# Reading a nanobody's interface with an AsnC/Lrp ligand-binding domain

The target is an AsnC/Lrp ligand-binding domain-containing transcription regulator from Chloroflexota, and the sequence may cover just one domain. The binder is a 126-residue nanobody.

Target sequence: MKAHVLVKTQKMETANVVEVMRRVKGVVVADLTFGSYDAIAIVEAEDLNAPGRAIIREIRTLSGILDTITCLAVGATTPAGSR

Starting design: EVQLLESGGGLVQAGDSLRLSCAASGRTSLVYSMGWFRQAPGKEREFVAAINWRDGSTYYADSVKGRFTISRDNAKNTVYLQMNSLKPEDTAIYYCAATFLKGEDYIPRSDRYFYWGQGTQVTVSS

This is the structural model for those sequences.
Amino acid sequence: MKAHVLVKTQKMETANVVEVMRRVKGVVVADLTFGSYDAIAIVEAEDLNAPGRAIIREIRTLSGILDTITCLAVGATTPAGSR
Amino acid sequence: EVQLLESGGGLVQAGDSLRLSCAASGRTSLVYSMGWFRQAPGKEREFVAAINWRDGSTYYADSVKGRFTISRDNAKNTVYLQMNSLKPEDTAIYYCAATFLKGEDYIPRSDRYFYWGQGTQVTVSS
């Protein structure tokens, strides 16, 4: 299961926030973005419910994050397609 | 990036005191808490004490309450651990650590500290 977490950060703190998001267990990618949001994190969790929501909540509690929007990834590639 | 440098460890006798220091450098603006963990040979890493970087609230493991005091010097970006009435069971490598996660629930959890020092040995002989 993958989720894309779009992040707004405090001014001047985006690079620090991205570095710290990469250290959160379950975050497999974190990058700066340009546009309506300042950064993105990609979260992988074994379970769509409790473990995944816990990681996303942990991201929201990081110092320097003002807001997040979470988009759940929907089956663009399936395990059967990966065989 | 945050760098943490511990100092002050050593060999002492039971009942003695030691003061550990941890200097933080780099991009410290987002640090929420700094604290100390310890690990004895063959044991899991154990929470010792932490201090909130903004408001100075302190947190202690039950095993050290009343004997250890954590404090900070914000001008020097340094945290201190005053360890009094040391016991042989306090023998361990002491690690300074920093977290950016806001919340008291994260304070004692070593897997929620993102930056770590290299450690300083404290040995208490009987």
């Amino acid at each position: 299961m993958k989720a894309h977490v779009l992040v707004k950060t405090q001014k001047m703190e985006t690079a620090n926030v991205v570095e710290v998001m990469r250290r959160v267990k379950g975050v497999v990618v974190a990058d700066l973005t340009f546009g309506s949001y300042d950064a993105i994190a990609i979260v992988e969790a074994e379970d769509l419910n409790a473990p995944g929501r816990a990681i996303i909540r942990e991201i929201r509690t990081l110092s320097g994050i003002l807001d997040t929007i979470t988009c759940l990834a929907v089956g663009a590639t399936t395990p059967a397609g990966s065989r | 990036e945050v760098q943490l440098l511990e100092s002050g460890g050593g060999l002492v006798q039971a009942g003695d005191s030691l003061r550990l220091s941890c200097a933080a450098s780099g991009r410290t603006s987002l640090v929420y808490s700094m604290g100390w963990f310890r690990q004895a040979p063959g044991k899991e890493r154990e929470f010792v004490a932490a201090i909130n970087w903004r408001d100075g609230s302190t947190y202690y493991a039950d095993s050290v309450k009343g004997r250890f005091t954590i404090s900070r010097d914000n001008a020097k970006n340094t945290v201190y651990l005053q360890m009094n009435s040391l016991k042989p069971e306090d023998t361990a490598i002491y690690y300074c650590a920093a977290t950016f996660l806001k919340g008291e629930d994260y304070i004692p959890r070593s897997d929620r500290y993102f930056y770590w020092g290299q450690g300083t040995q404290v040995t208490v002989s009987s």

Numbering runs sequentially along each chain, without an antibody numbering scheme. All structures and outcomes here come from computational predictions assessed at the interface, not from measurements.

The starting design sits across two target helices and an adjoining loop. In its CDR1, Arg27, Ser29 and Leu30 meet the helix carrying the target's Glu13 and Asn16. In CDR3, Phe100, Leu101 and Lys102 follow the target from Glu58 to Ser63, Arg112 pairs with the target's Glu58, and Phe114 and Tyr115 lie against its Arg23. The binder's framework residue Glu1 also forms a salt bridge with Arg23.

Each design is built on, and compared with, the current lead, which at first is the starting design.

## CDR3 across the two helices

Is the F114E design affinity-enhancing, affinity-reducing or neutral? It is predicted to be affinity-reducing. The binder's Phe114 rests on the target's Val20, Arg23 and Leu62, and with glutamate there the model cannot place the binder reliably. Although Arg23 offers an opposite charge, a carboxylate probably suits this largely hydrophobic patch poorly.

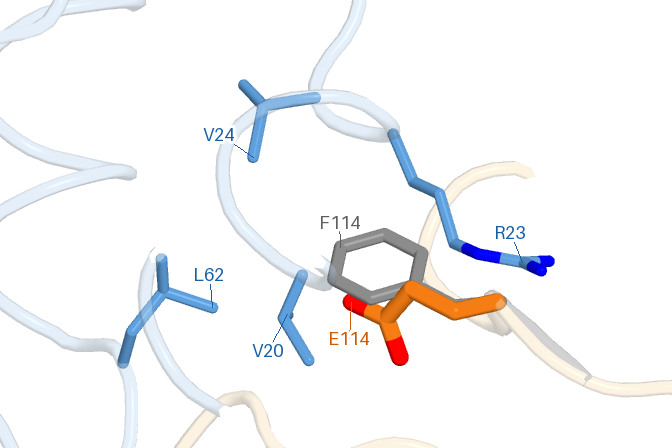
F114E, overlaid on the earlier pose, is shown beside Val20, Arg23, Val24 and Leu62, with the old side chain gray, the new one orange and target residues blue. Here and below, any dashes link polar atoms that lie close in one sampled model; the discussion ignores those that don't recur across predictions.

Is binding diminished by Y106N? Yes, the prediction is diminished binding. Tyr106 in CDR3 only grazes the target's Glu58 and Thr61, yet the asparagine design has no dependable pose. Such light contact does not explain the loss, though the ring may help shape the loop.

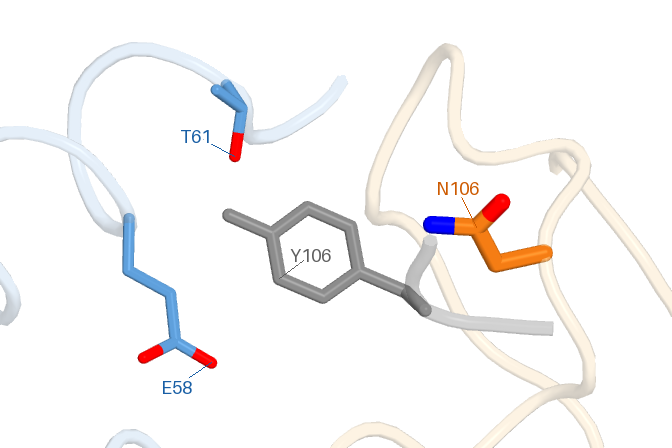
Y106N is overlaid on the earlier pose near the target's Glu58 and Thr61.

Does K102F bring any binding benefit? None; it is a predicted liability. The binder's Lys102 lies against the target's Thr61 and Ser63 and makes a main-chain hydrogen bond with Thr61. With phenylalanine, the binding pose becomes uncertain. A rigid, nonpolar ring may fit these small polar residues less well than flexible lysine does.

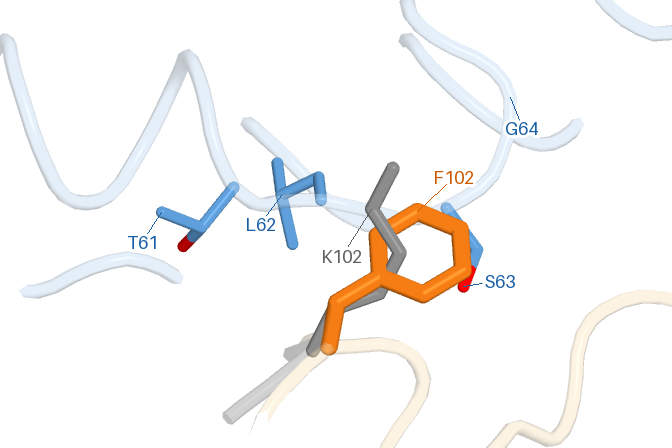
K102F is overlaid on the earlier pose beside the target's Thr61, Leu62, Ser63 and Gly64.

Is the Y115M design a stronger binder than the current lead? No, it is predicted to be about equivalent and is not kept. Methionine lies against the target's Arg23 as tyrosine does, suggesting that this contact needs no ring. The neighboring Phe114 loses its contact with the target's Val20 and its backbone hydrogen bond to Arg23, at little apparent cost.

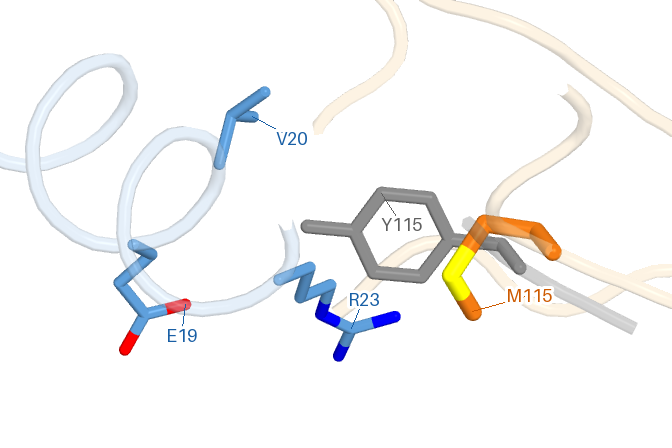
Y115M is shown with the target's Glu19, Val20 and Arg23.

How is binding affected by F114D? Negatively, according to the model. As with glutamate, no trustworthy pose emerges. Aspartate is shorter still, and presumably cannot replace the ring's cover over the target's Val20 and Leu62.

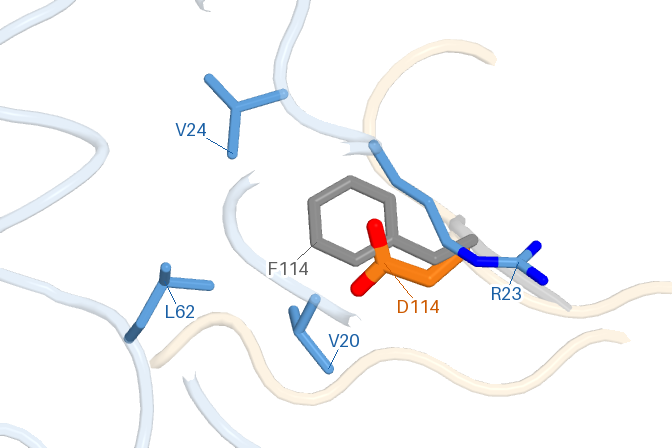
F114D is overlaid on the earlier pose among the target's Val20, Arg23, Val24 and Leu62.

Will the target be bound less tightly after F114Y? No, it is expected to be bound more tightly, and this design becomes the current lead. Tyrosine preserves the packing against the target's Val20, Arg23 and Leu62 and the backbone hydrogen bond to Arg23, while adding a hydrogen bond to Glu58. The likely advantage is a ring that covers the hydrophobic patch with a hydroxyl that reaches its acidic edge. Nearby, the binder's Leu101 gains contact with Thr61, while its Arg112 packs less against Glu58.

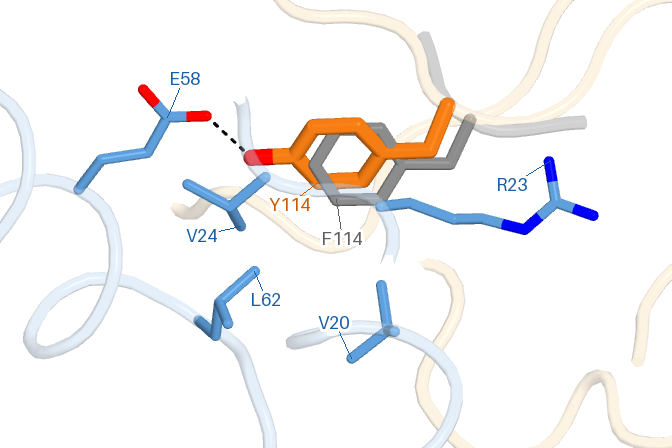
F114Y is shown with the target's Val20, Arg23, Val24, Glu58 and Leu62.

## In and around CDR1

Would you classify S33I as affinity-enhancing, affinity-reducing or neutral? It is computed to be affinity-enhancing and is carried forward. Neither serine nor isoleucine at this CDR1 position makes lasting contact with the target, so the contacts do not explain the gain. Better packing within the nanobody is one possibility.

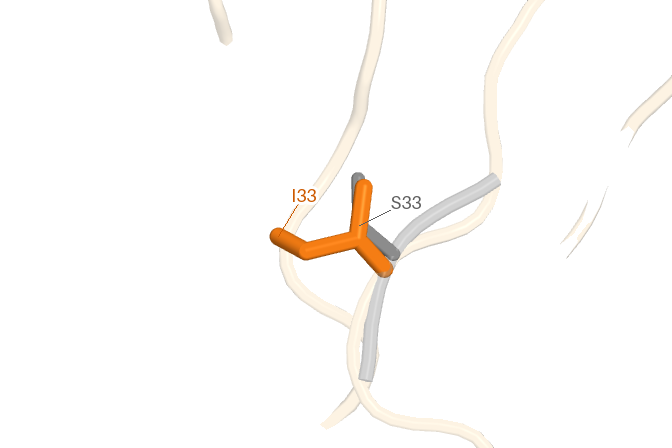
S33I is shown with no target residue close enough to draw.

Does R27S diminish binding? No, predicted binding is essentially undiminished, and the current lead stays. The binder's Arg27 lies against the target's Ala15 and Asn16, whereas serine just brushes Asn16. The binder's Glu1 gains packing on Glu19 as its Phe100 loses contact with Asn16. The long arginine side chain appears dispensable here.

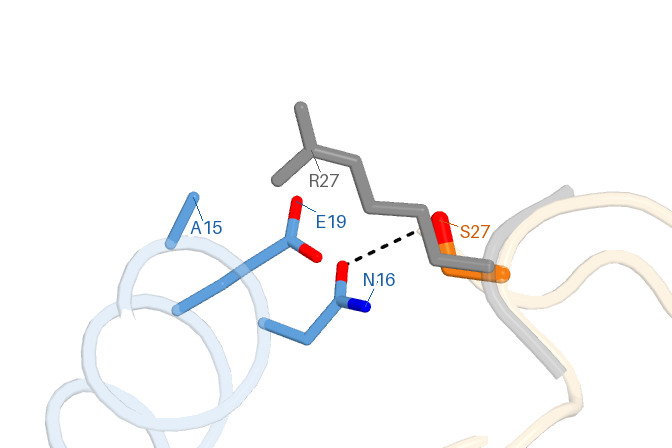
R27S is shown with the target's Ala15, Asn16 and Glu19.

## Around the target's Glu58 and Thr61

Is there any binding benefit from L101N? Yes, a predicted benefit, and the substitution joins the current lead. The binder's Leu101 packs against the target's Glu58, Thr61 and Leu62. Asparagine stays against Thr61 and Leu62 while hydrogen-bonding to Thr61 and to the backbone of Glu58. Its amide probably suits the polar groups at this helix end, which leucine's side chain can only cover. The binder's Tyr106 also settles against Arg57 and Glu58.

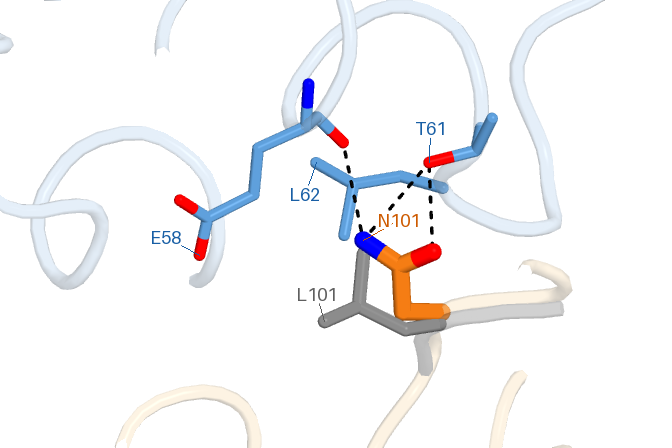
L101N is shown with the target's Glu58, Thr61 and Leu62.

Does W53L/R112K make a stronger binder than the current lead? Yes, it is modelled as stronger, and both substitutions are kept. Position 53 in CDR2 has no persistent target contact as either tryptophan or leucine. In CDR3, Lys112 packs against the target's Glu58 and forms a salt bridge with it, just as arginine does. These unchanged contacts leave the gain unexplained, and neither substitution can be credited alone.

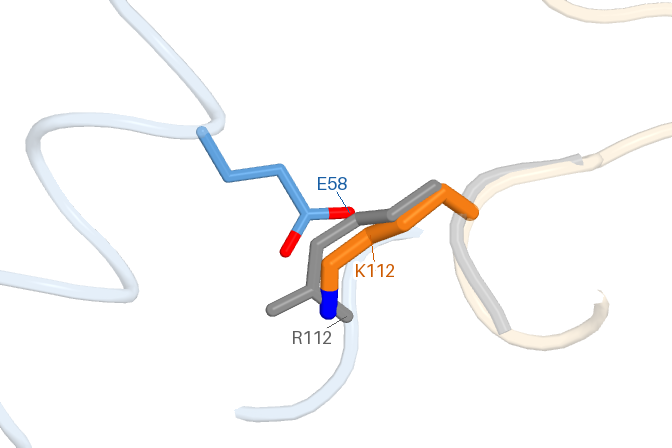
The R112K substitution is shown beside the target's Glu58.

How does G103L affect binding? It hardly does in the prediction, so the current lead keeps glycine. Gly103 in CDR3 scarcely reaches the target's Thr61, while leucine rests on both Arg57 and Thr61. The binder's Tyr115 also gains a hydrogen bond to Glu19. Added contact need not mean improvement, perhaps because leucine has little to gain on so polar a surface.

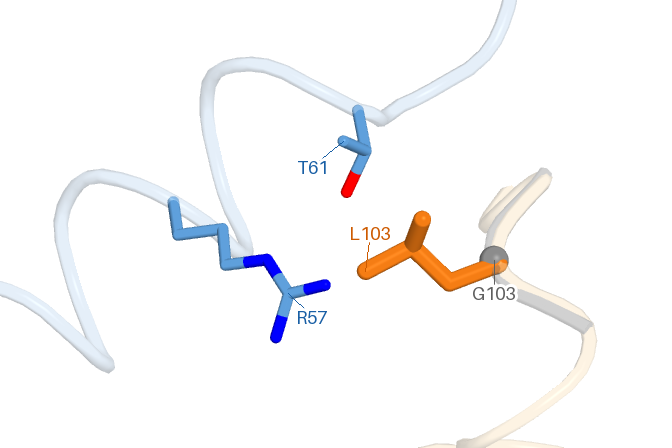
G103L is shown with the target's Arg57 and Thr61.

## From the target's Glu13 to its Ser63 loop

Is the target held less tightly after L30N? Yes, less tightly, the model predicts. Leu30 in CDR1 nestles among the target's Glu13, Asn16, Ser63 and Gly64. Asparagine still touches Glu13 and hydrogen-bonds to Ser63, but loses Asn16 and Gly64, and a new contact between the binder's Tyr115 and Val20 does not compensate. Leucine's branched, nonpolar shape seems to fill this space better.

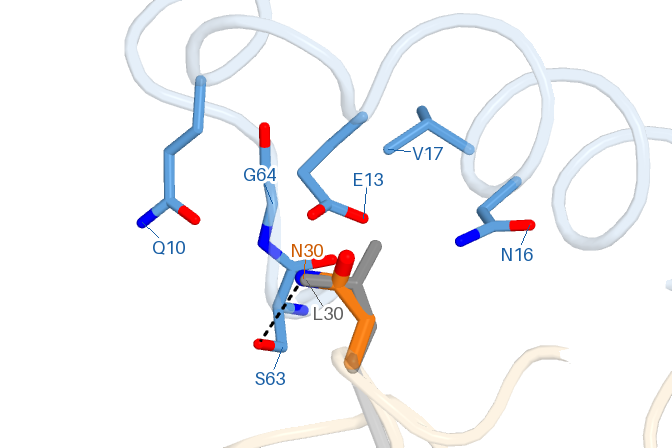
L30N is shown with the target's Gln10, Glu13, Asn16, Val17, Ser63 and Gly64.

Is S29R/D111Y affinity-enhancing, affinity-reducing or neutral? It is predicted to be strongly affinity-reducing. The binder's Ser29 hydrogen-bonds to the target's Glu13 and Asn16, and arginine trades these bonds for a salt bridge with Glu13. In CDR3, Asp111 lightly touches the target's Glu58, while tyrosine makes no stable contact. The binder's Asn101 also loses its bond to the Glu58 backbone and its packing on Thr61 and Leu62. Both loops are disturbed, so the blame cannot be assigned to either substitution.

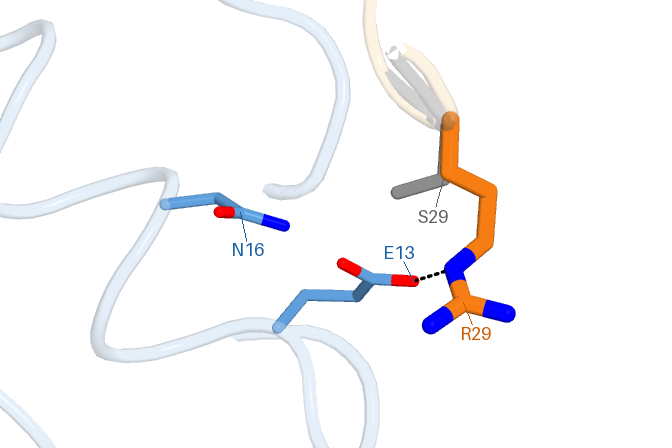
The S29R substitution is shown with the target's Glu13 and Asn16.

Is binding diminished in the F100P design? No, it is computed to be about the same, and the current lead stands. Proline keeps Phe100's packing on the target's Val20 and its main-chain hydrogen bond with Ser63, exchanging Asn16 for Leu62. Other contacts shift both ways: the binder's Leu30, for instance, gains Val17 but loses packing on Ser63. Backbone placement and some nonpolar surface may matter more here than an aromatic ring.

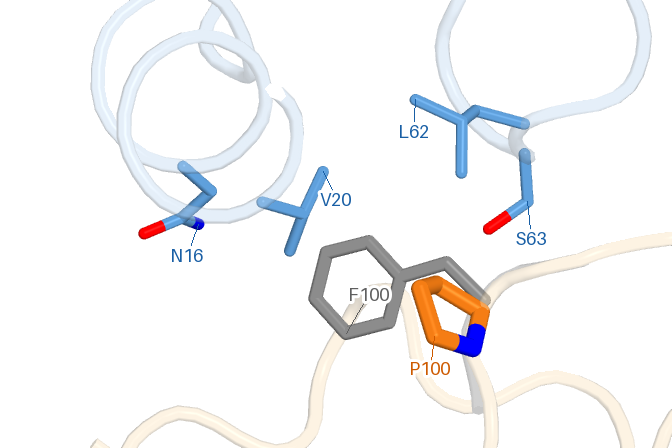
F100P is shown with the target's Asn16, Val20, Leu62 and Ser63.

## The core and rim of the site

Does Y114L offer any binding benefit? None; it is a large predicted liability. Leucine retains the contacts with the target's Val20 and Arg23, but loses Tyr114's packing on Val24, Glu58 and Leu62 and its hydrogen bond to Glu58. The binder's Glu1 also loses its bonds to Glu19 and Arg23. Hydrophobicity alone seems insufficient, and spanning the two helices probably takes an aromatic ring's reach.

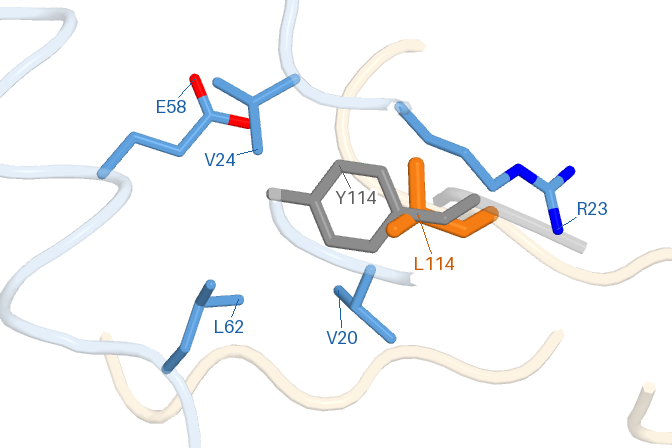
Y114L is shown with the target's Val20, Arg23, Val24, Glu58 and Leu62.

Is the L30R design a stronger binder than the current lead? No, it is predicted to be far weaker. Arginine forms a salt bridge with the target's Glu13 and hydrogen bonds to Gln10 and Ser63, but gives up leucine's packing on Asn16, Ser63 and Gly64. The binder's Ser29 loses its bond to Glu13, and its Phe100 loses Asn16. As with asparagine, polar bonding appears a poor substitute for a snug nonpolar fit.

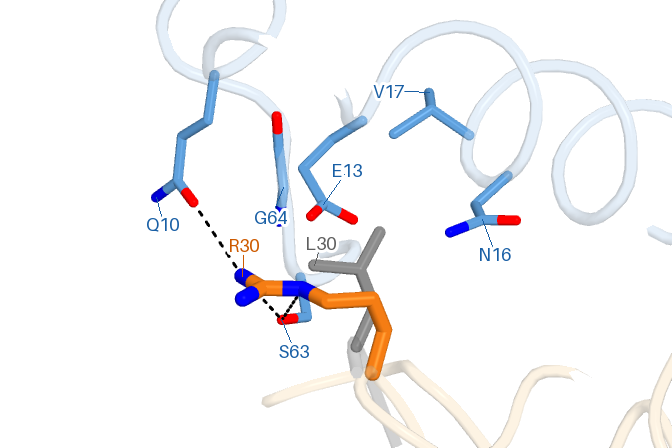
L30R is shown with the target's Gln10, Glu13, Asn16, Val17, Ser63 and Gly64.

How is binding affected by S29W? Very negatively, in the prediction. Tryptophan packs on the target's Glu13 and hydrogen-bonds to it, but lacks serine's bond to Asn16. The binder's Arg27 gains a hydrogen bond to Asn16, while its Leu30 loses Gly64 and its Phe100 loses Asn16. Bulk at position 29 probably unsettles the neighboring contacts, which would also fit the design containing S29R.

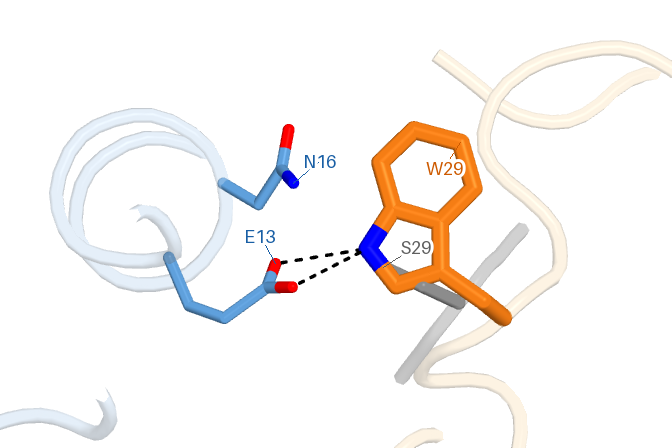
S29W is shown with the target's Glu13 and Asn16.

Will the target be bound less tightly after R27L? Yes, it is expected to be bound less tightly. The binder's Arg27 rests on the target's Asn16, and leucine has no sustained contact. Serine gave up most of that contact harmlessly in an earlier lead, so its loss is an incomplete explanation. This position may simply prefer a polar residue.

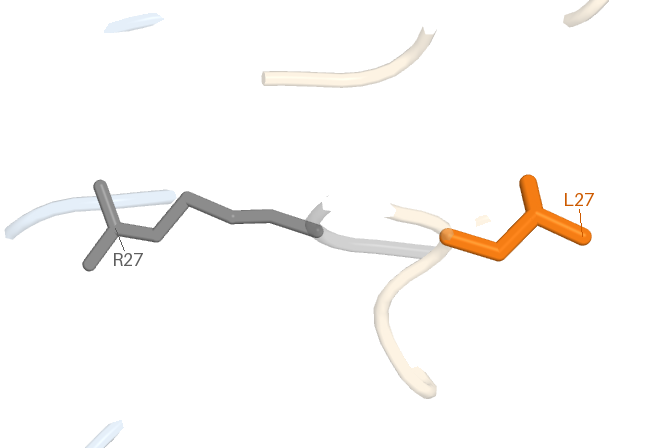
R27L is shown with the old binder overlaid on the new pose and no target residue close enough to draw.

Should Y106K be classed as affinity-enhancing, affinity-reducing or neutral? It is modelled as strongly affinity-reducing. The binder's Tyr106 packs on the target's Glu58, but lysine makes no lasting contact despite its complementary charge. The binder's Asn101 again loses its bond to the Glu58 backbone and its packing on Thr61 and Leu62. Together with Y106N, this suggests that the tyrosine supports the binding shape of CDR3.

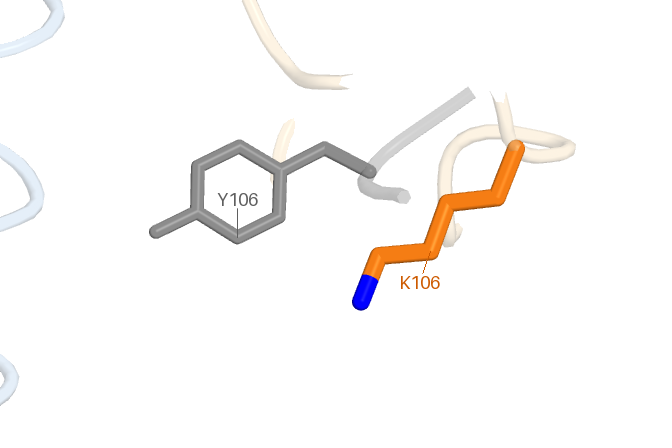
Y106K is shown with the old binder overlaid on the new pose and no target residue close enough to draw.

## What this target wants from a binder

The best design overall carries S33I/W53L/L101N/R112K/F114Y. It is predicted to bind far better than the starting design, although confidence in its modelled interface is only moderate.

Final design: EVQLLESGGGLVQAGDSLRLSCAASGRTSLVYIMGWFRQAPGKEREFVAAINLRDGSTYYADSVKGRFTISRDNAKNTVYLQMNSLKPEDTAIYYCAATFNKGEDYIPRSDKYYYWGQGTQVTVSS

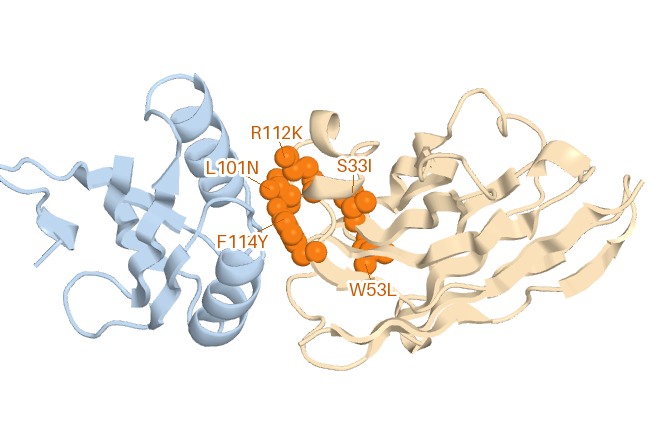
The whole final complex is shown with the target pale blue, the binder pale orange and the side chains that differ from the start as orange spheres.

In CDR3, the predictions favor an aromatic residue at position 114, preferably tyrosine, covering the target's Val20, Arg23, Val24 and Leu62 and hydrogen-bonding to its Glu58. They favor asparagine at 101 for the polar helix end, lysine at 102 along Thr61 and Ser63, and tyrosine at 106. Position 112 pairs with Glu58 as either lysine or arginine. In CDR1, they favor a small hydrogen-bonding serine at 29 and a nonpolar leucine at 30.

Away from the contact surface, Ile33 is favored, as is Leu53 when introduced together with Lys112. The binder tolerates proline at 100, leucine at 103, methionine at 115 and serine at 27, without predicted gain.

The predictions argue against acidic residues or leucine at 114, phenylalanine at 102, asparagine or lysine at 106, bulk at 29, polar replacements at 30 and leucine at 27. On this target, they favor polar bonds that add to a close fit and disfavor those made at its expense.